The surface covered by this binder combined strands carrying both charged and nonpolar side chains, the loops beside them, and a few helical residues. It belonged to a VOC domain-containing protein from an Acidimicrobiia bacterium, and the binder was a helical minibinder of 93 residues. All structures and binding outcomes here came from a model, and none was measured.

Target sequence, possibly one domain of the protein: MAAPVVHVEVRGLDEGALAAFYRDIFGWERNESLSIGSYSVAEIGAGDLTAATGPVPDWSARSVTFYIQVDDIEETLQRIEAAGGARVMPRTVGPDFGSKHILVFTKFVDPAGNVVGLVETPRS

Starting binder: MSRKERILSELFRDLEKIGVGNKEATFDAIWDLLMEDAVGGEVPIEDTREIVKSSIRRKLPPEKAEKAVKSLDRFFDQAEEVIEERREELRRR

Predicted structure:
């Protein structure tokens, strides 16, 4: 079965204006339990997908990426590396103070130079 | 030539001399990732440095790997210098 995309991320210099743009046009309403500071997260689609707007440092301009859910990040990174992609960070436990929102993620570079994220399937 | 282009050209020149395959897209993306996540981000530059060096050591014979690692350390030192310069500018605001 194909691994699903579960999170998309749009980042820019004026993250407040960016959040308002996606909220006003596409209905990306900030979910306070999933959001941290100026990183605004909305539940979208049929509830299986989240979309975020957020900041970049002022020497950057913009970023769009997406996160694919996999069962085992380390195993997936090995396959990515063998297929011409590159590891760029370790498997990382993200900040999450909610009980069910412990985020385990990483990023990789595909053979064309796109930075793409991985999120590990939650465990109970 | 931008500072990014100059730093990347130096890296690629060094890697070519030791026979490492063309990694232009990969390191262009790594530079952008480092700059994007530099302040308050989730990707500490030291973690990226070590994982990239580990990957090159797995792929190359030891003699070539050590030459590549020296060039990679220079690349990351230069990126860190750019990041520190930008952090100083933010602190003056």
């Amino acid at each position: 079965m194909a691994a699903p995309v579960v999170h998309v991320e749009v980042r820019g210099l004026d993250e407040g204006a960016l959040a308002a743009f996606y909220r006003d046009i596409f209905g990306w309403e900030r979910n306070e339990s999933l959001s941290i500071g100026s990183y605004s997260v909305a539940e979208i689609g049929a509830g299986d997908l989240t979309a975020a707007t957020g900041p970049v440092p002022d020497w950057s301009a913009r970023s769009v990426t997406f996160y694919i859910q996999v069962d085992d990040i380390e195993e997936t990174l090995q396959r990515i590396e063998a297929a011409g992609g590159a590891r760029v960070m370790p498997r990382t436990v993200g900040p999450d103070f909610g009980s069910k929102h412990i985020l385990v993620f990483t990023k990789f570079v595909d053979p064309a130079g796109n930075v793409v994220g991985l999120v590990e399937t939650p465990r109970s | 030539m931008s500072r990014k282009e100059r730093i990347l050209s130096e890296l690629f020149r060094d890697l070519e001399k030791i026979g490492v395959g063309n990694k232009e897209a990969t390191f262009d993306a790594i530079w952008d990732l480092l700059m994007e996540d530099a302040v308050g981000g989730e990707v500490p530059i030291e973690d990226t440095r070590e994982i990239v060096k580990s990957s090159i050591r797995r792929k190359l014979p030891p003699e070539k790997a050590e030459k590549a690692v020296k060039s990679l350390d220079r690349f990351f030192d230069q990126a860190e210098e750019v990041i520190e310069e930008r952090r100083e500018e933010l602190r003056r605001r």

At the start, binder helix 2 lay across target Arg11, Trp59, Val88 and Val109. Helix 3 met target Glu81 and the loop from Arg87 to Pro90, while helix 4 reached target Asp58 and Trp59. Each candidate carried replacements in the binder and was compared with the best design so far, the baseline.

The first candidate had valine in place of Thr48, alanine in place of Ile51 and tyrosine in place of Ser55, all in helix 3. Versus the baseline, it was predicted to be a far weaker binder. Thr48 had hydrogen-bonded to the backbone of target Val88, Ile51 had rested against that same loop, and Ser55 had hydrogen-bonded to target Glu81. The model found no reliable placement for the variant. Lost hydrogen bonds and packing were plausible causes, but this candidate could not separate them.

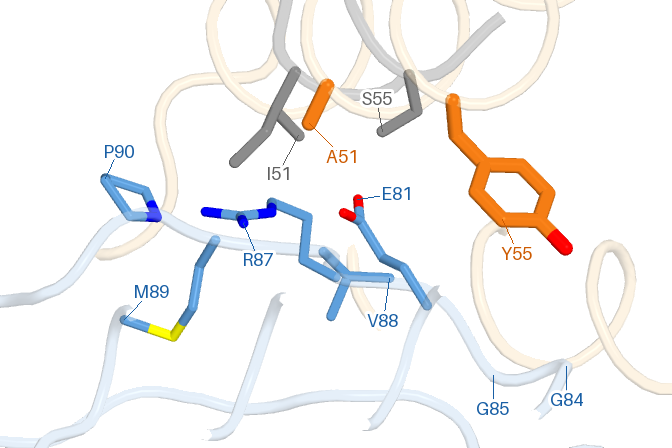
Alanine in place of Ile51 and tyrosine in place of Ser55, with old side chains gray, new ones orange, and target residues including Glu81 and Arg87 to Pro90 blue. The close-ups each come from a single predicted structure, whose polar contacts are dashed; some don't hold up in repeat predictions, and the text doesn't count them.

Alanine in place of Leu90, in helix 4, improved predicted binding. Leucine had leaned on target Trp59, whereas alanine only grazed target Asp58. The contacts did not explain why less packing should help. This candidate became the baseline.

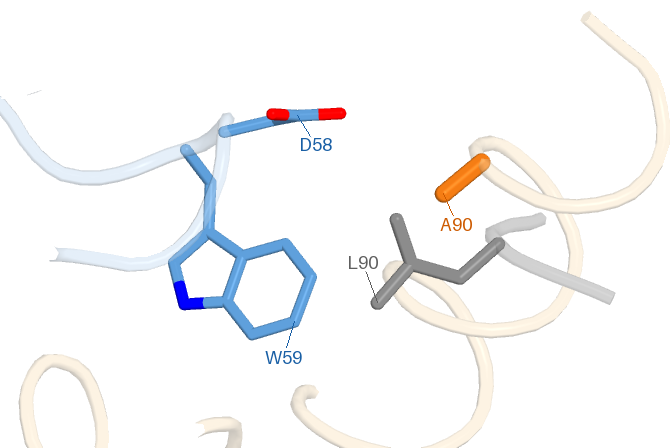
Alanine in place of Leu90, beside target Asp58 and Trp59.

The predicted effect of alanine in place of Ile51, now alone, was severely detrimental. Isoleucine had spanned target Arg87, Val88, Met89 and Pro90, and without it no dependable bound structure emerged. A methyl group probably could not fill the space between helix 3 and that largely nonpolar loop. This replacement might have been enough to sink the first candidate, though that did not clear the other two.

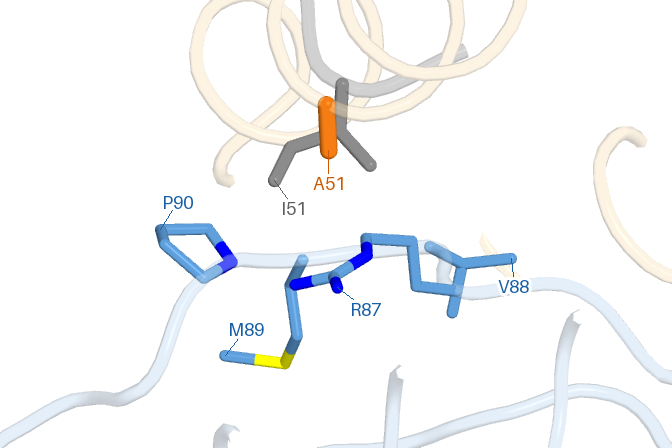
Alanine in place of Ile51, facing target Arg87, Val88, Met89 and Pro90.

Modeled next were glutamate in place of Thr26 and aspartate in place of Glu36, both in helix 2, with asparagine in place of the binder's Arg87 in helix 4. Together they appeared to impair binding greatly. Glu36 had made a backbone hydrogen bond with target Arg11 and a hydrogen bond to target Ser63. Thr26 had only brushed target Ala86 and Val109, as the arginine had brushed target Trp59. The shorter aspartate may have lacked reach, but with several changes and an uncertain complex, the cause stayed open.

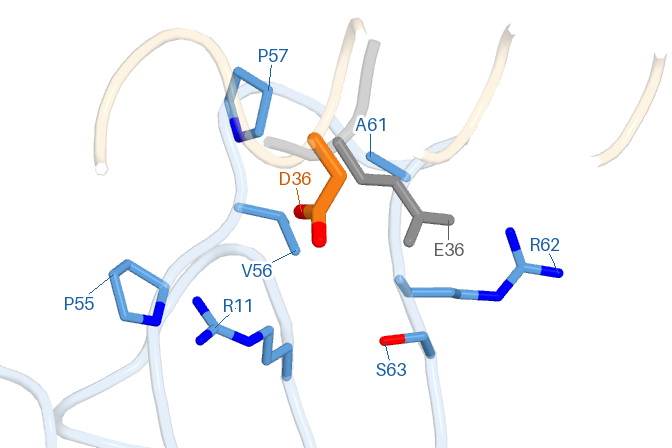
Aspartate in place of Glu36, near target Arg11, Pro57, Ala61 and Ser63.

Phenylalanine in place of Leu33, in helix 2, yielded a binder expected to grip the target more firmly. Leucine had touched target Val88 and Val115, and the ring kept both while extending to target Met89 and Lys107. A broader nonpolar side chain seemed to fill this patch better. Elsewhere, binder Asp37 gained a salt bridge to target Lys107, while binder Ala38 and Val39 lost contact with target Trp59 and Pro57, respectively. Phe33 was carried forward alongside Ala90.

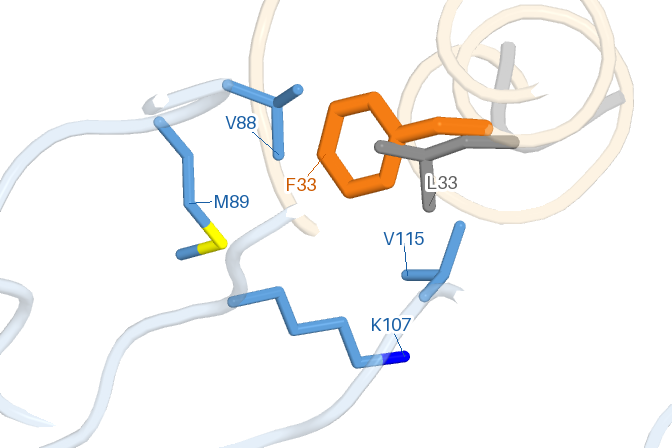
Phenylalanine in place of Leu33, among target Val88, Met89, Lys107 and Val115.

Against that baseline, the candidate with tyrosine in place of Asp37, in helix 2, was predicted to be the weaker binder. Aspartate had formed salt bridges with target Arg11 and Lys107. Tyrosine lay against both and hydrogen-bonded to target Glu9 and Arg11, and binder Glu42 picked up a salt bridge to that arginine. In this setting, the new contacts apparently did not repay the loss of the aspartate's charge pairing.

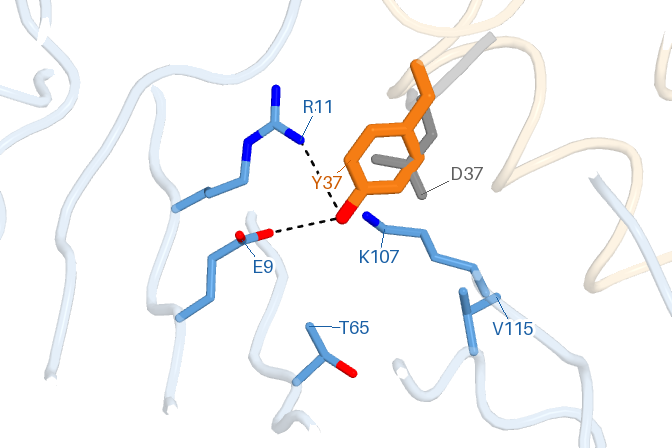
Tyrosine in place of Asp37, with target Glu9, Arg11 and Lys107.

Arginine in place of Ile51 sharply weakened predicted binding. The isoleucine's packing along target Arg87 to Pro90 gave way to a complex the model could not settle. Arginine offered plenty of length, but probably put a charge against nonpolar surface and near the target's own Arg87. Together with the alanine result, this suggested a need for hydrophobic bulk.

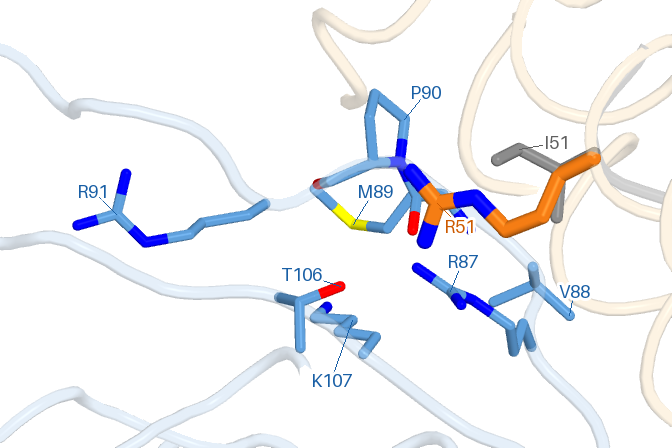
Arginine in place of Ile51, laid onto the earlier design's pose beside target Arg87 to Arg91.

The computed effect of tryptophan in place of Thr48 was strongly detrimental. Threonine had both nestled against target Val88 and hydrogen-bonded to its backbone. No trustworthy arrangement was found for the variant, but the large indole likely crowded a close approach while removing the hydroxyl that suited it.

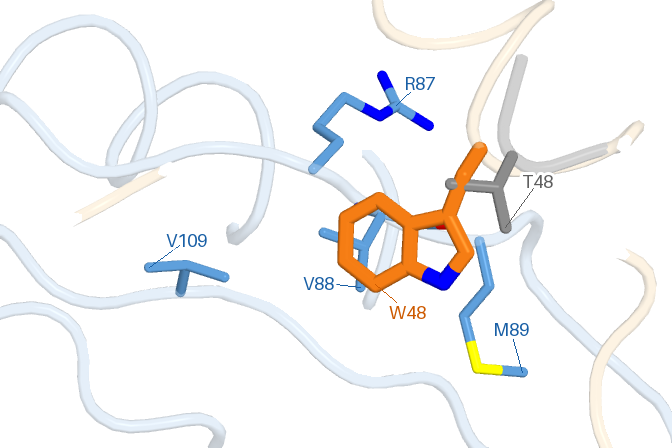
Tryptophan in place of Thr48, overlaid on the earlier design's pose with target Arg87, Val88, Met89 and Val109.

Histidine in place of Asp47, in helix 3, was modeled next and appeared to impair binding. Aspartate had sat against target Pro90, which histidine scarcely reached. The ring may have fitted this end of the loop less well, despite being larger. The baseline kept Asp47.

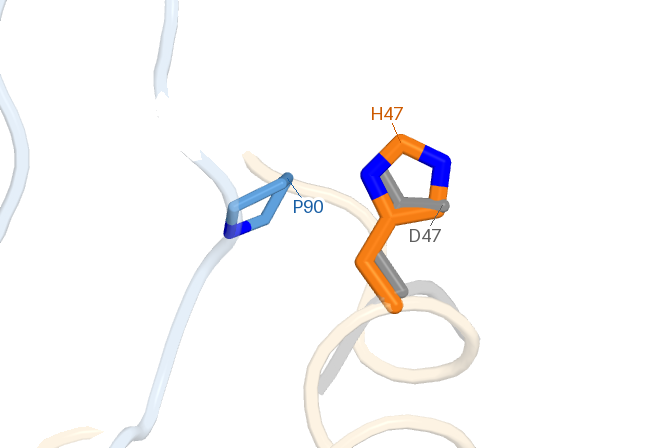
Histidine in place of Asp47, next to target Pro90.

Tyrosine in place of Phe33, aspartate in place of Glu42 and asparagine in place of Arg86 yielded a binder predicted to hold the target far less firmly. Phe33 had occupied the patch around target Val88 and Val115, Arg86 in helix 4 had rested on target Trp59, and Glu42, in a binder loop, had lacked a steady partner. The variant could not be placed with confidence. Burying a hydroxyl on the nonpolar patch was a reasonable suspect, but that replacement was not tested alone.

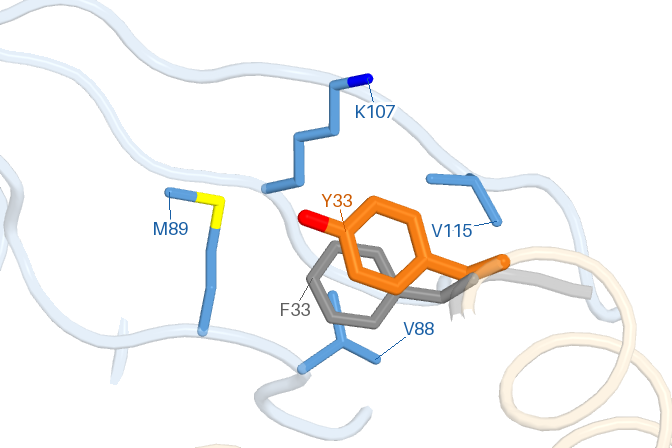
Tyrosine in place of Phe33, among target Val88, Met89, Lys107 and Val115.

Versus the baseline, a candidate with phenylalanine in place of Glu36, methionine in place of Val39 and asparagine in place of Asp47 was computed to be much the weaker binder. In the baseline, Glu36 had hydrogen-bonded to target Ser60, Val39 had met target Trp59, and Asp47 had met target Pro90. No clear binding mode remained. Phenylalanine could not supply the glutamate's hydrogen bond, although the other replacements may also have contributed.

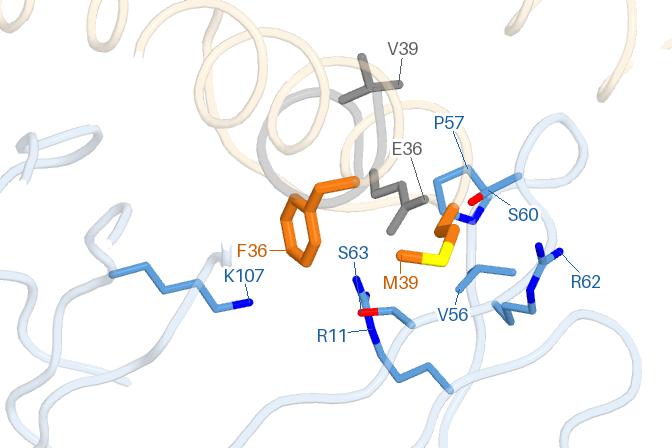
Phenylalanine in place of Glu36 and methionine in place of Val39, laid onto the earlier design's pose near target Arg11, Pro57 and Ser60.

Glutamine in place of Asp37, tyrosine in place of Glu42 and methionine in place of Asp47 together weakened predicted binding. Glutamine lost the salt bridges to target Arg11 and Lys107 and only skimmed the lysine. Tyr42 found target Pro95 and Phe105, and Met47 maintained contact with target Pro90. Binder Met35 and Val39 gained packing against target Trp59 and Pro57, but binder Glu36 came near the similarly charged target Glu9. Poorer electrostatics may have outweighed the added nonpolar contact.

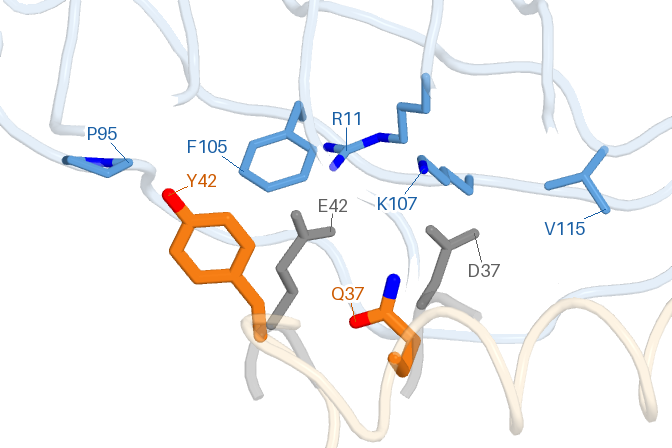
Glutamine in place of Asp37 and tyrosine in place of Glu42, with target Arg11, Pro95, Phe105 and Lys107.

The effect of tyrosine in place of Glu36 on modeled binding was highly detrimental. The hydrogen bond to target Ser60 disappeared, and the ring made only glancing contact with target Pro57 and Ser60. Binder Asp37 also lost its salt bridge to target Arg11, though binder Val39 gained contact with target Pro57. An aromatic side chain here seemed to disturb the surrounding polar network, consistent with the earlier candidate carrying Phe36.

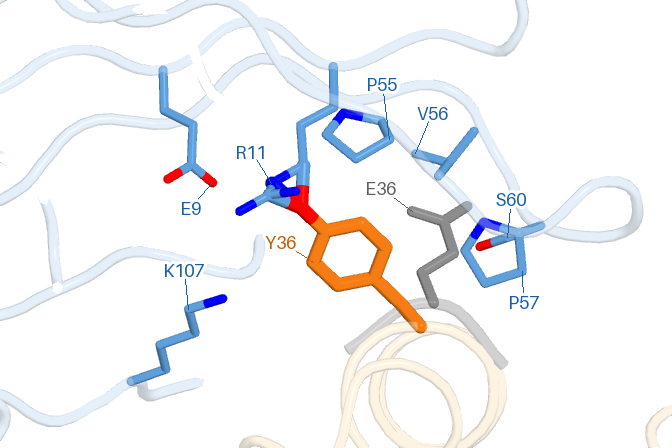
Tyrosine in place of Glu36, near target Glu9, Arg11, Pro57 and Ser60.

When glycine in place of Ala29, in helix 2, was modeled, it appeared to enhance binding greatly. Alanine had pressed against target Val109 and Gly113, whereas glycine only lightly touched those residues and target Val115. Glycine usually costs helix stability, and binder Asp37 now sat near the like charge of target Glu9, so the contacts offered no obvious gain. One possibility was that removing the methyl group let the helix seat more comfortably. Gly29 joined the baseline.

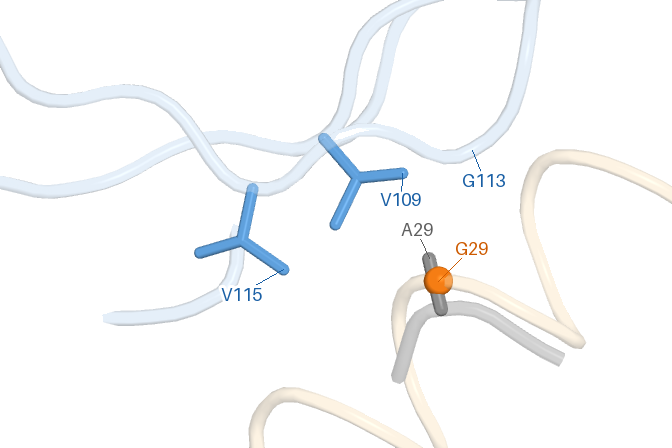
Glycine in place of Ala29, opposite target Val109, Gly113 and Val115.

Tyrosine in place of Asp37, glutamate in place of Pro44 and lysine in place of Arg74 yielded a binder predicted to grip more firmly. Tyr37 gave up the aspartate's salt bridges but lay against target Arg11 and Lys107, hydrogen-bonded to the lysine, and removed a negative charge from beside target Glu9. Binder Glu36 gained packing and a salt bridge with target Arg11 while itself approaching Glu9, and binder Arg86 and Arg87 left target Trp59. Binder positions 44, in a loop, and 74, in helix 4, had no steady target contact before or after. Since Tyr37 alone had hurt earlier, the difference could have come from the Gly29 background or from its companions. All three replacements were kept.

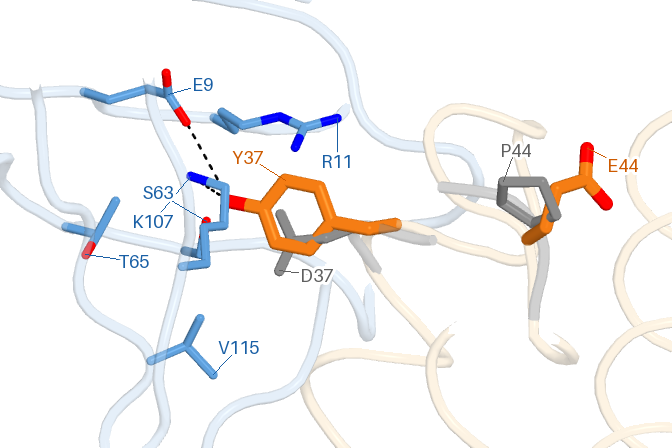
Tyrosine in place of Asp37 and glutamate in place of Pro44, with target Glu9, Arg11 and Lys107.

Compared with that baseline, the candidate with leucine in place of Gly29 was predicted to be a far weaker binder. Glycine had just skirted target Val109, Gly113 and Val115, and with leucine the model gave no convincing complex. Glycine had now outperformed both alanine and leucine, suggesting that there was very little room for a side chain here.

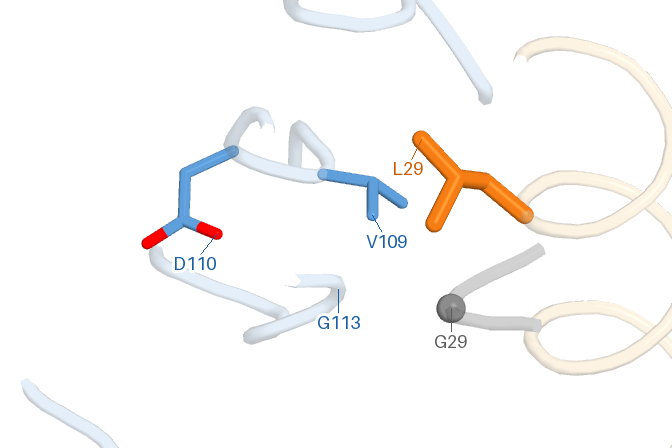
Leucine in place of Gly29, by target Val109, Asp110 and Gly113.

The best design overall therefore carried Gly29, Phe33, Tyr37, Glu44, Lys74 and Ala90. It was predicted to bind far better than the start, and its interface was modeled with confidence.

Final binder: MSRKERILSELFRDLEKIGVGNKEATFDGIWDFLMEYAVGGEVEIEDTREIVKSSIRRKLPPEKAEKAVKSLDKFFDQAEEVIEERREEARRR

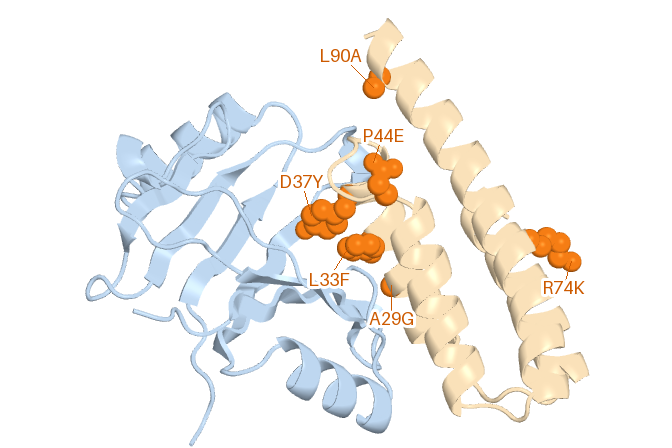
The whole final complex, with the target pale blue, the binder pale orange, and side chains that differ from the start as orange spheres.

For this target, the predictions favored a nonpolar center built around target Val88 and Met89, with phenylalanine at binder position 33 and isoleucine at 51. Next to these they favored a small hydrogen-bonding threonine at 48 to meet the loop's backbone, and glycine at 29, where helix 2 passed target Val109 and Gly113. On the polar side they preferred binder Glu36, within reach of target Arg11 and Ser63, and Asp47 over histidine beside target Pro90. Binder position 37 did best when it engaged both target Arg11 and Lys107, with aspartate or tyrosine depending on the surrounding sequence, and alanine sufficed at 90. Binder Ser55 and Arg58 retained polar contacts with target Glu81, though neither was tested alone. The clearest things the predictions argued against were bulk at binder positions 29 and 48, a small or positively charged residue at 51, and an aromatic ring at 36.